# An antibody Fv against the helix and loops of a Rhizobiaceae cupin

A tryptophan on a helix, with aspartates close on either side, is the landmark of this site on a cupin from Rhizobiaceae. The binder is an antibody Fv, numbered sequentially along each chain rather than by an antibody scheme. All structures and binding effects here are computed, not measured.

Target: MASESQSIVLGPDGGRRYDMGAIQAVFKADGPETQGRFSISEWWVEARHEGPGAHKHDDNDEIFYVIEGAASILVGDAWHQMAKGSICVIPRGTMHDFRNASTSRMGLLNVFVGGPFEEMMPAIVDWYCDNPAKRLD

Starting Fv: VH: EVQLQQSGAELVRAGSSVKMSCKASGYTFTDYNINWVKQRPGQGLEWIGYIKPENDKTKYNEKFKGKTTLTVDKSSSTAYMQLRSLTSEDSAVYFCARLEDEYPYRRLDYWGQGTTLTVSS VL: DIQMTQTTSSLSASLGDRVTISCRASQDVLRLLNWYQQKPDGTVSLLIYYASTLASGVPSRFSGSGSGTDYSLTISNLEQEDIATYFCQQDYIKPSTFGGGTKLEIK

The predicted pose of the binder on its target:
């Protein structure tokens, strides 16, 4: 018997929340809910803070969409300044990072394609405990 | 190049304390956490905890809280581990190791040679 | 705590053999798993991190594989210098934990 994907409808306060200090995440769709195809999360960064540092994912593409404020996103070797409503698609194997160089809070929608990103969150939260997000000045 | 040089073997009485050292060279000491690992003879490895030299932040395996104190001296690029209230269960080889903390792939990329601790009754 | 199990505590093999060492986690560790080599003199070095990435300077005869709860280290074309004890380590959830080790001897 084939299983079906379930519909997901959440209000703005819905989701699973992770607190990493100056960075907070809210997961709206987890891998088990999408049969492992993707996960959807919001990433909120306080003004004037760096992200995790340049990194890549060998097996997953990522999509970032700016839902609030303005973002700086590293794609490959170049930083892109992204106003609210901007999107970038980051193919697997591509170095990337994000940061909030502005004076207001930044919000990003993330789609992690090809897997359950939420399973990484225990390790990511623990990493930020050891490596608090740095201010840009 | 990167080296972690540990202090020599220790023979101490039960009930006392010991402090062993781990001197780092060949890299910027404050850029990496120093982890400590216990190995009893013929046994596996146990993670004790780490210290972040930049700000003295520590994290301990709960099993070793109360037994262990980790400190650093930035001026000499040296990490220290103190063990207190020693018993025969503390007899082991103790390693320091440098943590490469590339997000999110953590690993102990360089290890000291180990310090053998023998606790006598 | 996540328990790491290496069910084989020792094994013997001949020079030139292909050897596989297994490691099982009590839960999914998301490939956040490392392999270390401890030589008979006690010297420990990193071999593999993130399940399959070779550390700098490690010979290509070493390889790692696995996902979920089941991981392995493979040594192809075994050499005398590979006499050692091999440990897996998960660093997904603290406390970081190690397998019990697998001692490899040349017969």
């Amino acid at each position: 018997m084939a299983s079906e994907s379930q519909s997901i409808v959440l209000g703005p306060d819905g989701g699973r929340r992770y607190d990493m200090g100056a960075i907070q995440a809210v997961f709206k769709a987890d891998g088990p809910e999408t049969q492992g195809r993707f996960s959807i999360s919001e990433w909120w960064v306080e003004a004037r803070h760096e992200g995790p540092g340049a990194h890549k994912h060998d097996d997953n593409d990522e999509i970032f969409y700016v839902i609030e404020g303005a973002a700086s996103i590293l794609v490959g070797d170049a930083w892109h300044q992204m106003a609210k409503g901007s999107i970038c698609v980051i193919p697997r194997g591509t170095m990337h990072d994000f940061r909030n160089a502005s004076t207001s809070r930044m919000g990003l929608l993330n789609v992690f394609v090809g897997g359950p990103f939420e399973e990484m969150m225990p390790a990511i939260v623990d990493w930020y405990c050891d490596n608090p997000a740095k201010r840009l000045d | 190049e990167v080296q972690l040089q540990q202090s020599g073997a220790e023979l101490v009485r039960a009930g006392s304390s010991v402090k062993m050292s781990c001197k780092a060279s060949g890299y910027t000491f404050t850029d990496y956490n120093i982890n400590w690992v216990k190995q009893r003879p013929g046994q596996g490895l146990e993670w004790i905890g780490y210290i972040k030299p930049e700000n003295d932040k520590t994290k301990y395996n709960e099993k070793f809280k109360g037994k262990t104190t980790l400190t650093v001296d930035k001026s000499s690029s040296t990490a220290y581990m103190q063990l207190r209230s020693l018993t025969s269960e503390d007899s082991a080889v103790y390693f320091c190791a440098r943590l490469e903390d590339e997000y999110p792939y953590r690993r102990l990329d360089y290890w000291g040679q180990g310090t053998t601790l023998t606790v006598s009754s | 705590d996540i328990q790491m199990t290496q069910t084989t505590s020792s094994l013997s093999a001949s020079l030139g053999d292909r050897v596989t060492i297994s490691c099982r986690a009590s839960q999914d560790v998301l490939r956040l798993l490392n392999w270390y080599q401890q030589k008979p003199d006690g010297t420990v070095s990193l071999l593999i991190y993130y399940a399959s990435t070779l550390a700098s300077g490690v010979p290509s005869r070493f390889s790692g594989s696995g996902s979920g709860t089941d991981y392995s280290l493979t040594i192809s074309n075994l050499e005398q210098e590979d006499i050692a004890t091999y440990f897996c380590q998960q660093d997904y959830i603290k406390p970081s934990t190690f397998g019990g080790g697998t001692k490899l001897e040349i017969k």

Each mutant is built on and compared with the reference, meaning the best design so far.

## The helix face and CDR-H3

Take heavy-chain Lys57Phe/Arg106Leu with light-chain Lys94Asn. All three original residues form salt bridges to target Asp130; Arg106 and Lys94 also reach Asp126, and Arg106 lies against Trp127. The sequence containing these edits is predicted to bind much more loosely. No reliable pose emerges. Stripping positive charge from an acidic patch is the likely cause, though no edit is isolated.

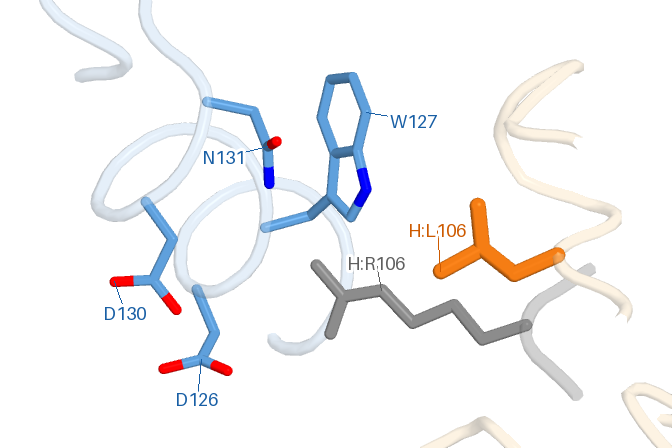
Heavy-chain Arg106Leu near target Asp126, Trp127 and Asp130, with the old side chain gray, the new one orange and target residues blue. Here and below, any dashes link polar atoms that lie close in one sampled model; the text follows the consensus of the predictions, so the two can differ.

Next, heavy-chain Arg106Asn comes with light-chain Leu32Val/Tyr92Trp. Leu32 grazes target Met120 and Ala123, while Tyr92 hydrogen-bonds to the Glu119 backbone and covers Pro122 and Ala123. Honestly, this mutant looks like a big step backward in predicted binding. Its placement is uncertain too. Losing the arginine's salt bridges could explain that, as could crowding by tryptophan.

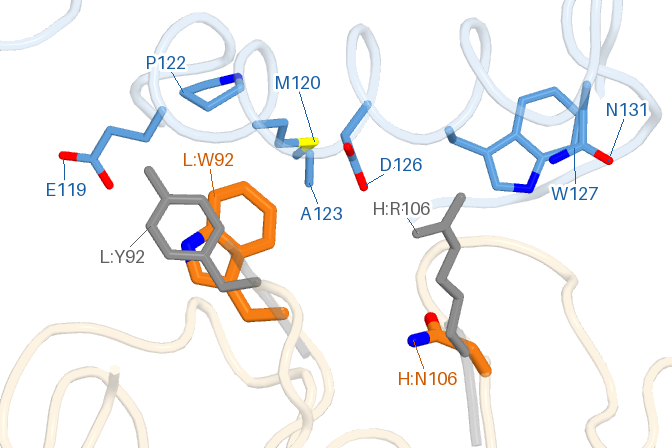
Light-chain Tyr92Trp and heavy-chain Arg106Asn near target Glu119, Pro122, Ala123 and Trp127.

Heavy-chain Pro104Leu replaces a CDR-H3 proline resting on target Met120. What this edit does to modelled binding is strengthen it, so it becomes the reference. Leucine packs against target His55, probably because its longer nonpolar side chain reaches a surface that proline's ring cannot.

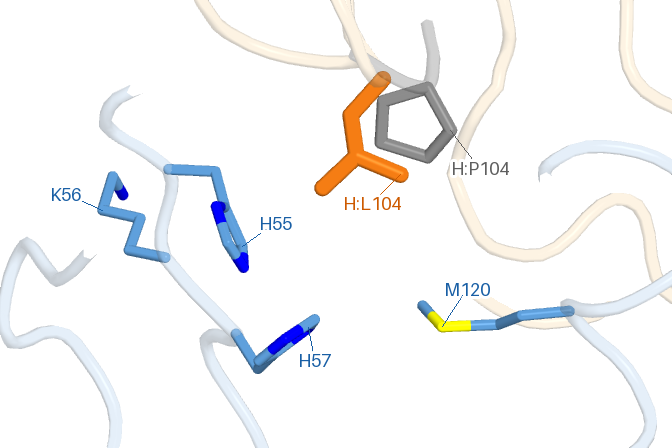
Heavy-chain Pro104Leu near target His55, His57 and Met120.

In heavy-chain Asp101Ser/Tyr103Gly/Arg106Gln, Asp101 starts out hydrogen-bonded to target Trp127 and Asn131. Tyr103 sits among target Pro52, His55, Ile124 and Trp127, and Arg106 touches Asp126 and Trp127. The combination is likely a major setback, going by the prediction. No trustworthy pose results. Glycine presumably empties a hydrophobic pocket, but the tryptophan's other partners change too.

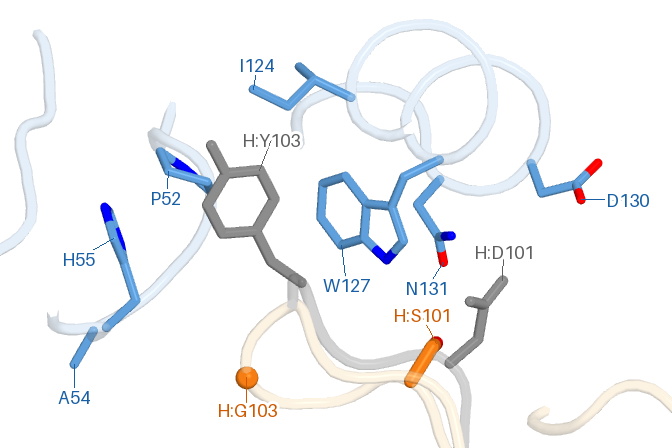
Heavy-chain Tyr103Gly/Asp101Ser laid onto the earlier pose, near target Pro52, His55, Ile124, Trp127 and Asn131.

Heavy-chain Leu99Lys/Tyr103Ile with light-chain Ile93Val changes the same pocket residue, plus two with no steady target contact. Under these edits, predicted affinity moves upward, and all are carried forward. Ile103 keeps the tyrosine's partners, so the pocket apparently needs no aromatic ring. Val93 meets target Pro122, while Lys99 makes no lasting contact. Heavy-chain Arg106 trades its Asp126 salt bridge for packing and a backbone hydrogen bond at target Ala123. The credit cannot be divided.

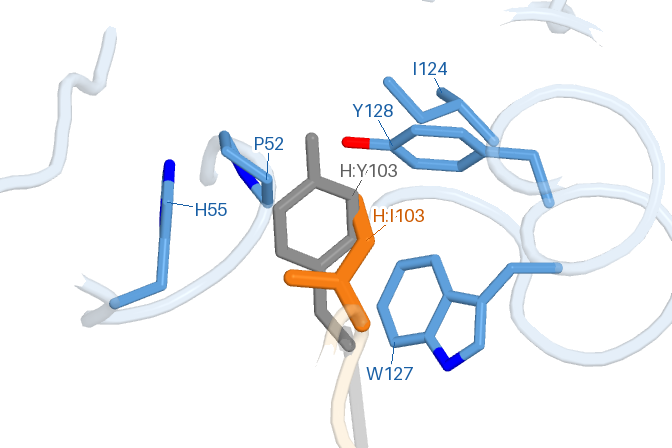
Heavy-chain Tyr103Ile among target Pro52, His55, Ile124, Trp127 and Tyr128.

## The polar edges and CDR-L1

Now consider heavy-chain Tyr50Phe/Asp101Phe with light-chain Asp28His. Tyr50 hydrogen-bonds to target Asp130, and Asp101 to Trp127 and Asn131. Asp101 and Asp28 also sit near like charges, target Asp130 and Glu119 respectively. The resulting sequence is expected to bind far more loosely. Both phenylalanines pack without hydrogen bonds, and His28 has no steady partner. The lost bonds seem to outweigh any relief of repulsion.

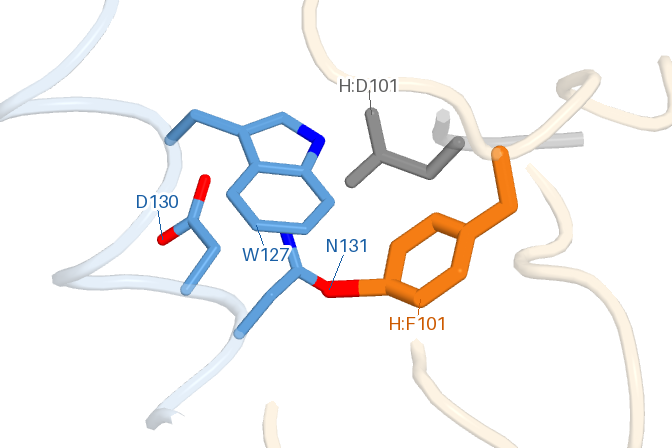
Heavy-chain Asp101Phe beside target Trp127, Asp130 and Asn131.

Heavy-chain Asn33Ser is paired with light-chain Leu30Ala/Ser96Thr. Only Leu30 steadily touches the target, at Glu119 and Met120. Honestly, the mutant looks like a wash in the modelling, and the reference stays. Ala30 keeps only Glu119, and the other two make no regular contact. The leucine may add little, or new contacts elsewhere may compensate.

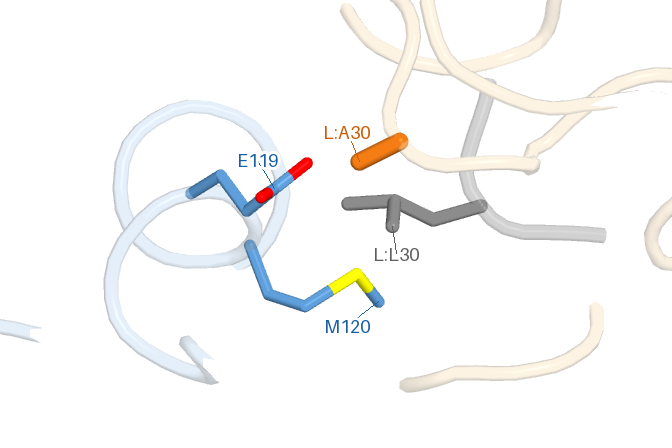
Light-chain Leu30Ala beside target Glu119 and Met120.

Heavy-chain Tyr105His comes with light-chain Arg31Lys/Ser96Thr. Tyr105 leans on target His55 and hydrogen-bonds to the Lys56 backbone; the other two have no steady partner. What these edits do to predicted binding is strengthen it, and all three enter the reference. His105 packs on target Lys56 and hydrogen-bonds to Asp58, Lys31 forms a salt bridge with Asp59, and Thr96 stays out of contact. Heavy-chain Leu104 also gains target His57 and Phe117. Better pairing with the acidic loop is a plausible reason, though neither new partner is tested alone.

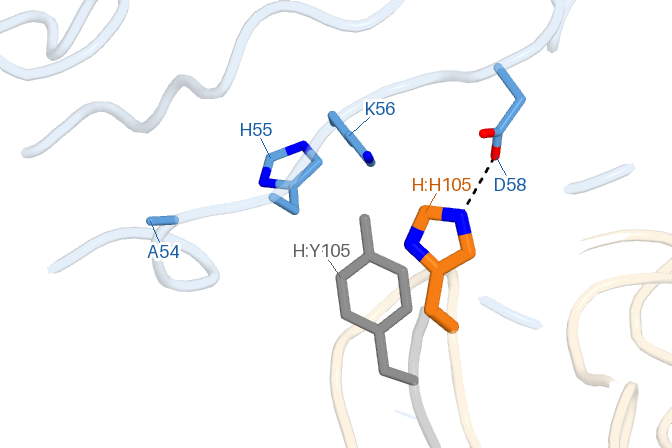
Heavy-chain Tyr105His along target His55, Lys56 and Asp58.

Light-chain Leu30Ala, this time alone, shortens the side chain lying on target Glu119 and Met120. It is likely a wash for computed affinity and is not kept. Alanine still touches both residues, suggesting that the extra bulk contributes little.

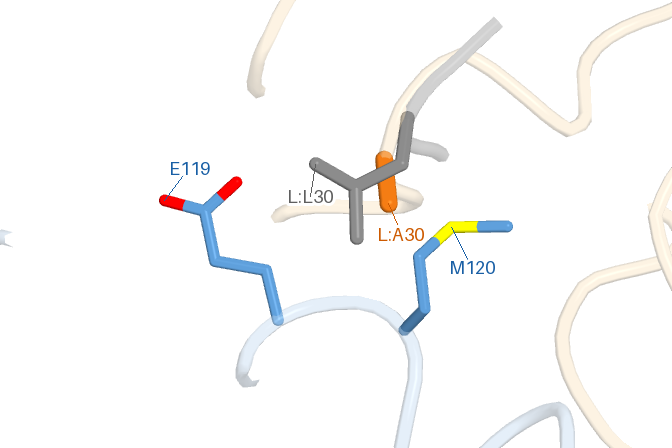
Light-chain Leu30Ala by itself, next to target Glu119 and Met120.

## Along the helix from Ala123 to Lys134

Heavy-chain Arg106Tyr replaces the arginine that lies on target Ala123 and Trp127 and hydrogen-bonds to the Ala123 backbone. Under this single edit, predicted affinity moves sharply downward. Tyrosine keeps Trp127 but loses Ala123. Packing alone appears insufficient: a flexible cation can sit against the indole ring while complementing the acidic surroundings.

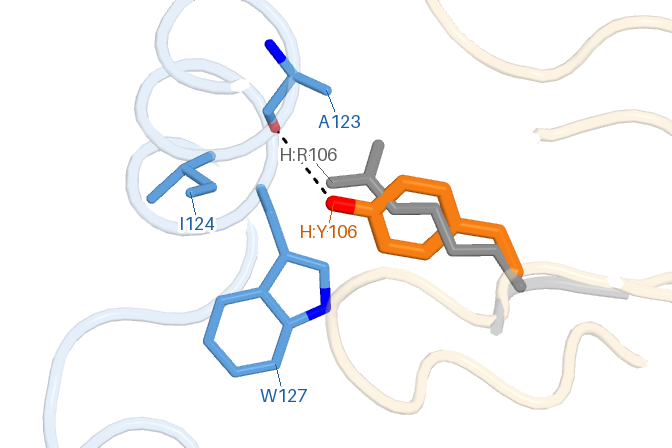
Heavy-chain Arg106Tyr near target Ala123, Ile124 and Trp127.

Heavy-chain Lys52Asp is combined with light-chain Val93Thr/Lys94Arg. Lys52 hydrogen-bonds to the target's Asp130 backbone, Val93 rests on Pro122 and Asp126, and Lys94 bridges Asp126 and Asp130. The sequence containing these edits binds much more loosely in the prediction. Asp52 and Thr93 lose their contacts, while Arg94 keeps the salt bridges but not a backbone hydrogen bond to Asp126. Reversing a charge near target Asp130 is a reasonable suspect, though unproven.

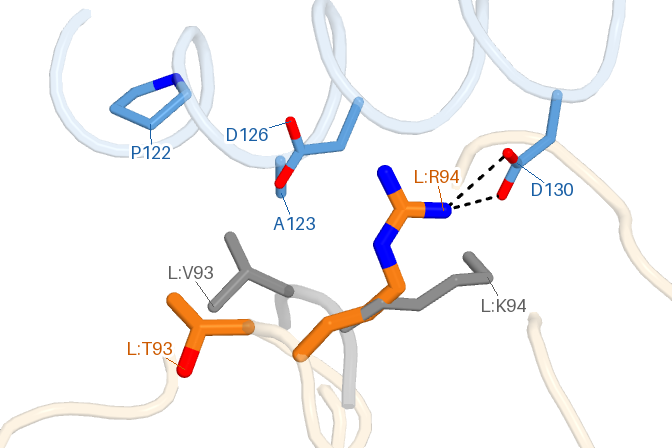
Light-chain Lys94Arg/Val93Thr near target Pro122, Asp126 and Asp130.

Then there is heavy-chain Glu54Gln/Arg106Ser with light-chain Tyr50His. Glu54 pairs with target Lys134, Arg106 holds Ala123 and Trp127, and this Tyr50 touches Asp58 and hydrogen-bonds to Asp59. Honestly, the modelled mutant looks like a large step backward. Gln54 and His50 have no steady partners, and Ser106 only brushes Trp127. Given the tyrosine result at 106, losing the arginine may be explanation enough.

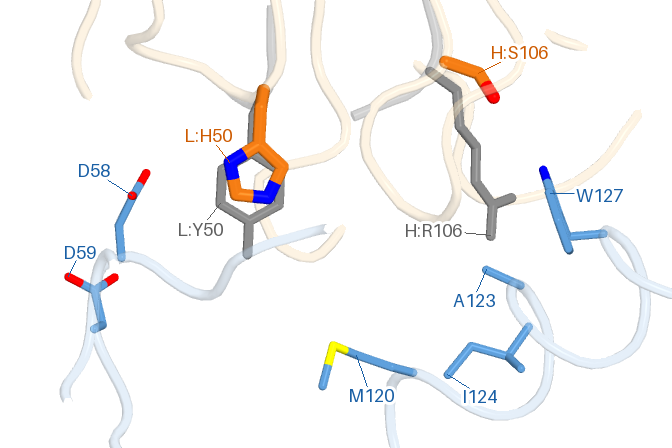
Heavy-chain Arg106Ser and light-chain Tyr50His near target Asp58, Asp59, Ala123 and Trp127.

## The histidine loop and the Glu119 end of the helix

Heavy-chain His105Gln goes with light-chain Leu30Glu/Tyr50Lys. His105 and Tyr50 engage the target's Lys56 to Asp59 stretch, and Leu30 covers Glu119 and Met120. What the edits do to expected binding is leave it about as is, so the reference stands. Gln105 and Lys50 lose those loop contacts, and Glu30 keeps its packing despite the like charge of Glu119. The contacts do not explain this tolerance, but it cautions against crediting His105 for the earlier gain.

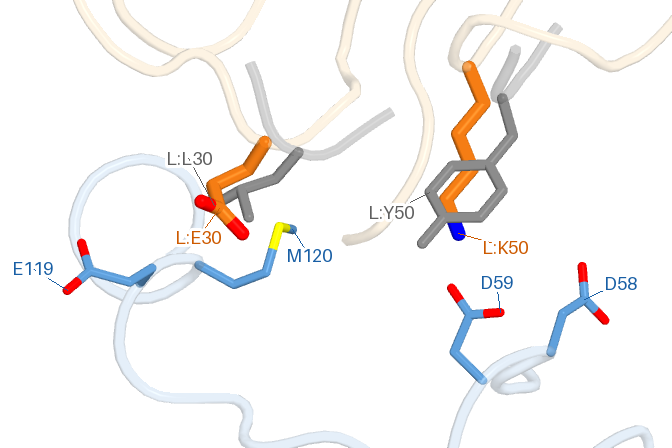
Light-chain Leu30Glu/Tyr50Lys near target Asp58, Asp59, Glu119 and Met120.

Consider heavy-chain Glu102Gln/Leu104Tyr with light-chain Lys94Ile. Glu102 skims target Trp127, Leu104 sits against His57, Phe117 and Met120, and Lys94 pairs with Asp126 and Asp130. This set is likely a serious setback for predicted binding. Gln102 remains marginal and Tyr104 adds target His55 and Ile124, but Ile94 loses its contacts. The extra packing probably cannot repay the missing salt bridges, although tyrosine might itself fit poorly.

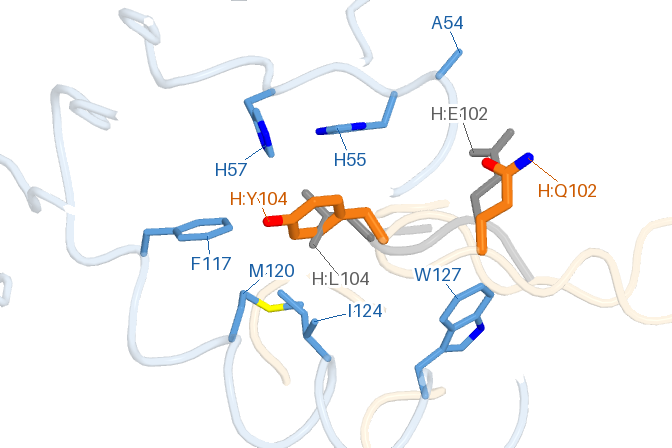
Heavy-chain Leu104Tyr/Glu102Gln near target His55, His57, Phe117, Met120 and Trp127.

Heavy-chain Glu54Leu with light-chain Asp28Glu/Tyr92Phe alters the partner of target Lys134, the acid near Glu119, and the ring hydrogen-bonded to the Glu119 backbone. Under these edits, computed affinity hardly moves, and none is kept. Leu54 loses the salt bridge and Glu28 still faces a like charge. Phe92 gives up the hydrogen bond but packs on target Met120, Pro122 and Ala123. Both lost polar contacts look dispensable.

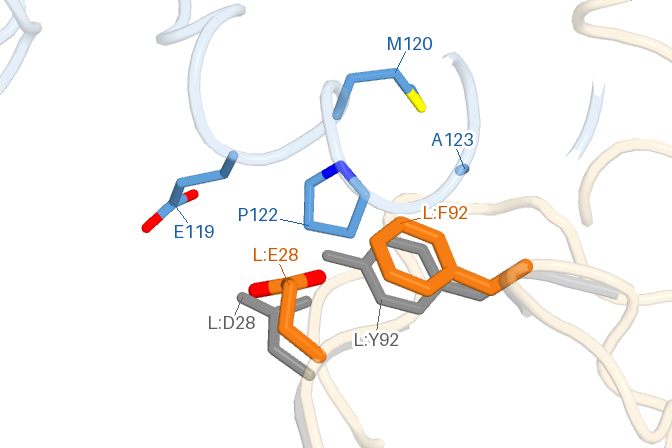
Light-chain Tyr92Phe/Asp28Glu near target Glu119, Met120, Pro122 and Ala123.

Heavy-chain Asn55Asp/Arg106Lys is joined by light-chain Leu30Ala. Asn55 has no steady contact, Arg106 lies on target Ala123 and Trp127, and Leu30 on Glu119 and Met120. This sequence is predicted to bind about as tightly as the reference, which stays. Asp55 remains unpaired and Ala30 touches only Glu119. Lys106 keeps Trp127 but loses Ala123, just as tyrosine did, which suggests that positive charge matters more here than the backbone hydrogen bond.

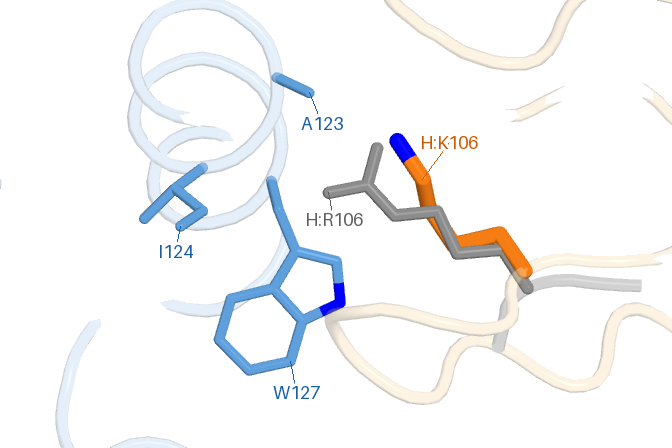
Heavy-chain Arg106Lys near target Ala123, Ile124 and Trp127.

## The whole interface

The best design carries heavy-chain Leu99Lys/Tyr103Ile/Pro104Leu/Tyr105His and light-chain Arg31Lys/Ile93Val/Ser96Thr. Its interface is confidently modelled, and its predicted binding is far better than the starting Fv's.

Final Fv: VH: EVQLQQSGAELVRAGSSVKMSCKASGYTFTDYNINWVKQRPGQGLEWIGYIKPENDKTKYNEKFKGKTTLTVDKSSSTAYMQLRSLTSEDSAVYFCARKEDEILHRRLDYWGQGTTLTVSS VL: DIQMTQTTSSLSASLGDRVTISCRASQDVLKLLNWYQQKPDGTVSLLIYYASTLASGVPSRFSGSGSGTDYSLTISNLEQEDIATYFCQQDYVKPTTFGGGTKLEIK

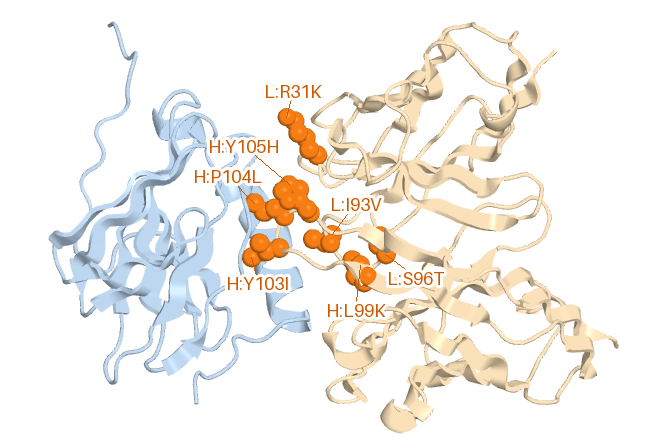
The final complex, with the target pale blue, the binder pale orange and side chains that differ from the start as orange spheres.

The predictions favor a long, positive side chain at heavy-chain 106, against target Trp127. Arginine or lysine serves, whereas every mutant with a neutral residue there fares much worse. They also favor nonpolar packing nearby: isoleucine at heavy-chain 103 among target Pro52, His55, Ile124 and Trp127, and leucine at 104 against His57, Phe117 and Met120.

Around target Asp126, Asp130 and Asn131, the favored partners are light-chain Lys94 and heavy-chain Tyr50, Lys52 and Asp101, although that evidence comes only from combined edits. Light-chain Lys31 suits target Asp59, and either tyrosine or phenylalanine at light-chain 92 covers Pro122 and Ala123. Heavy-chain 54 and 105 and light-chain 30 and 50 look more forgiving.

For predicted affinity, avoid removing or reversing positive charge near Asp126 and Asp130, emptying the pocket beside Trp127, or trading the hydrogen bonds at Asp130 and Asn131 for hydrophobic bulk.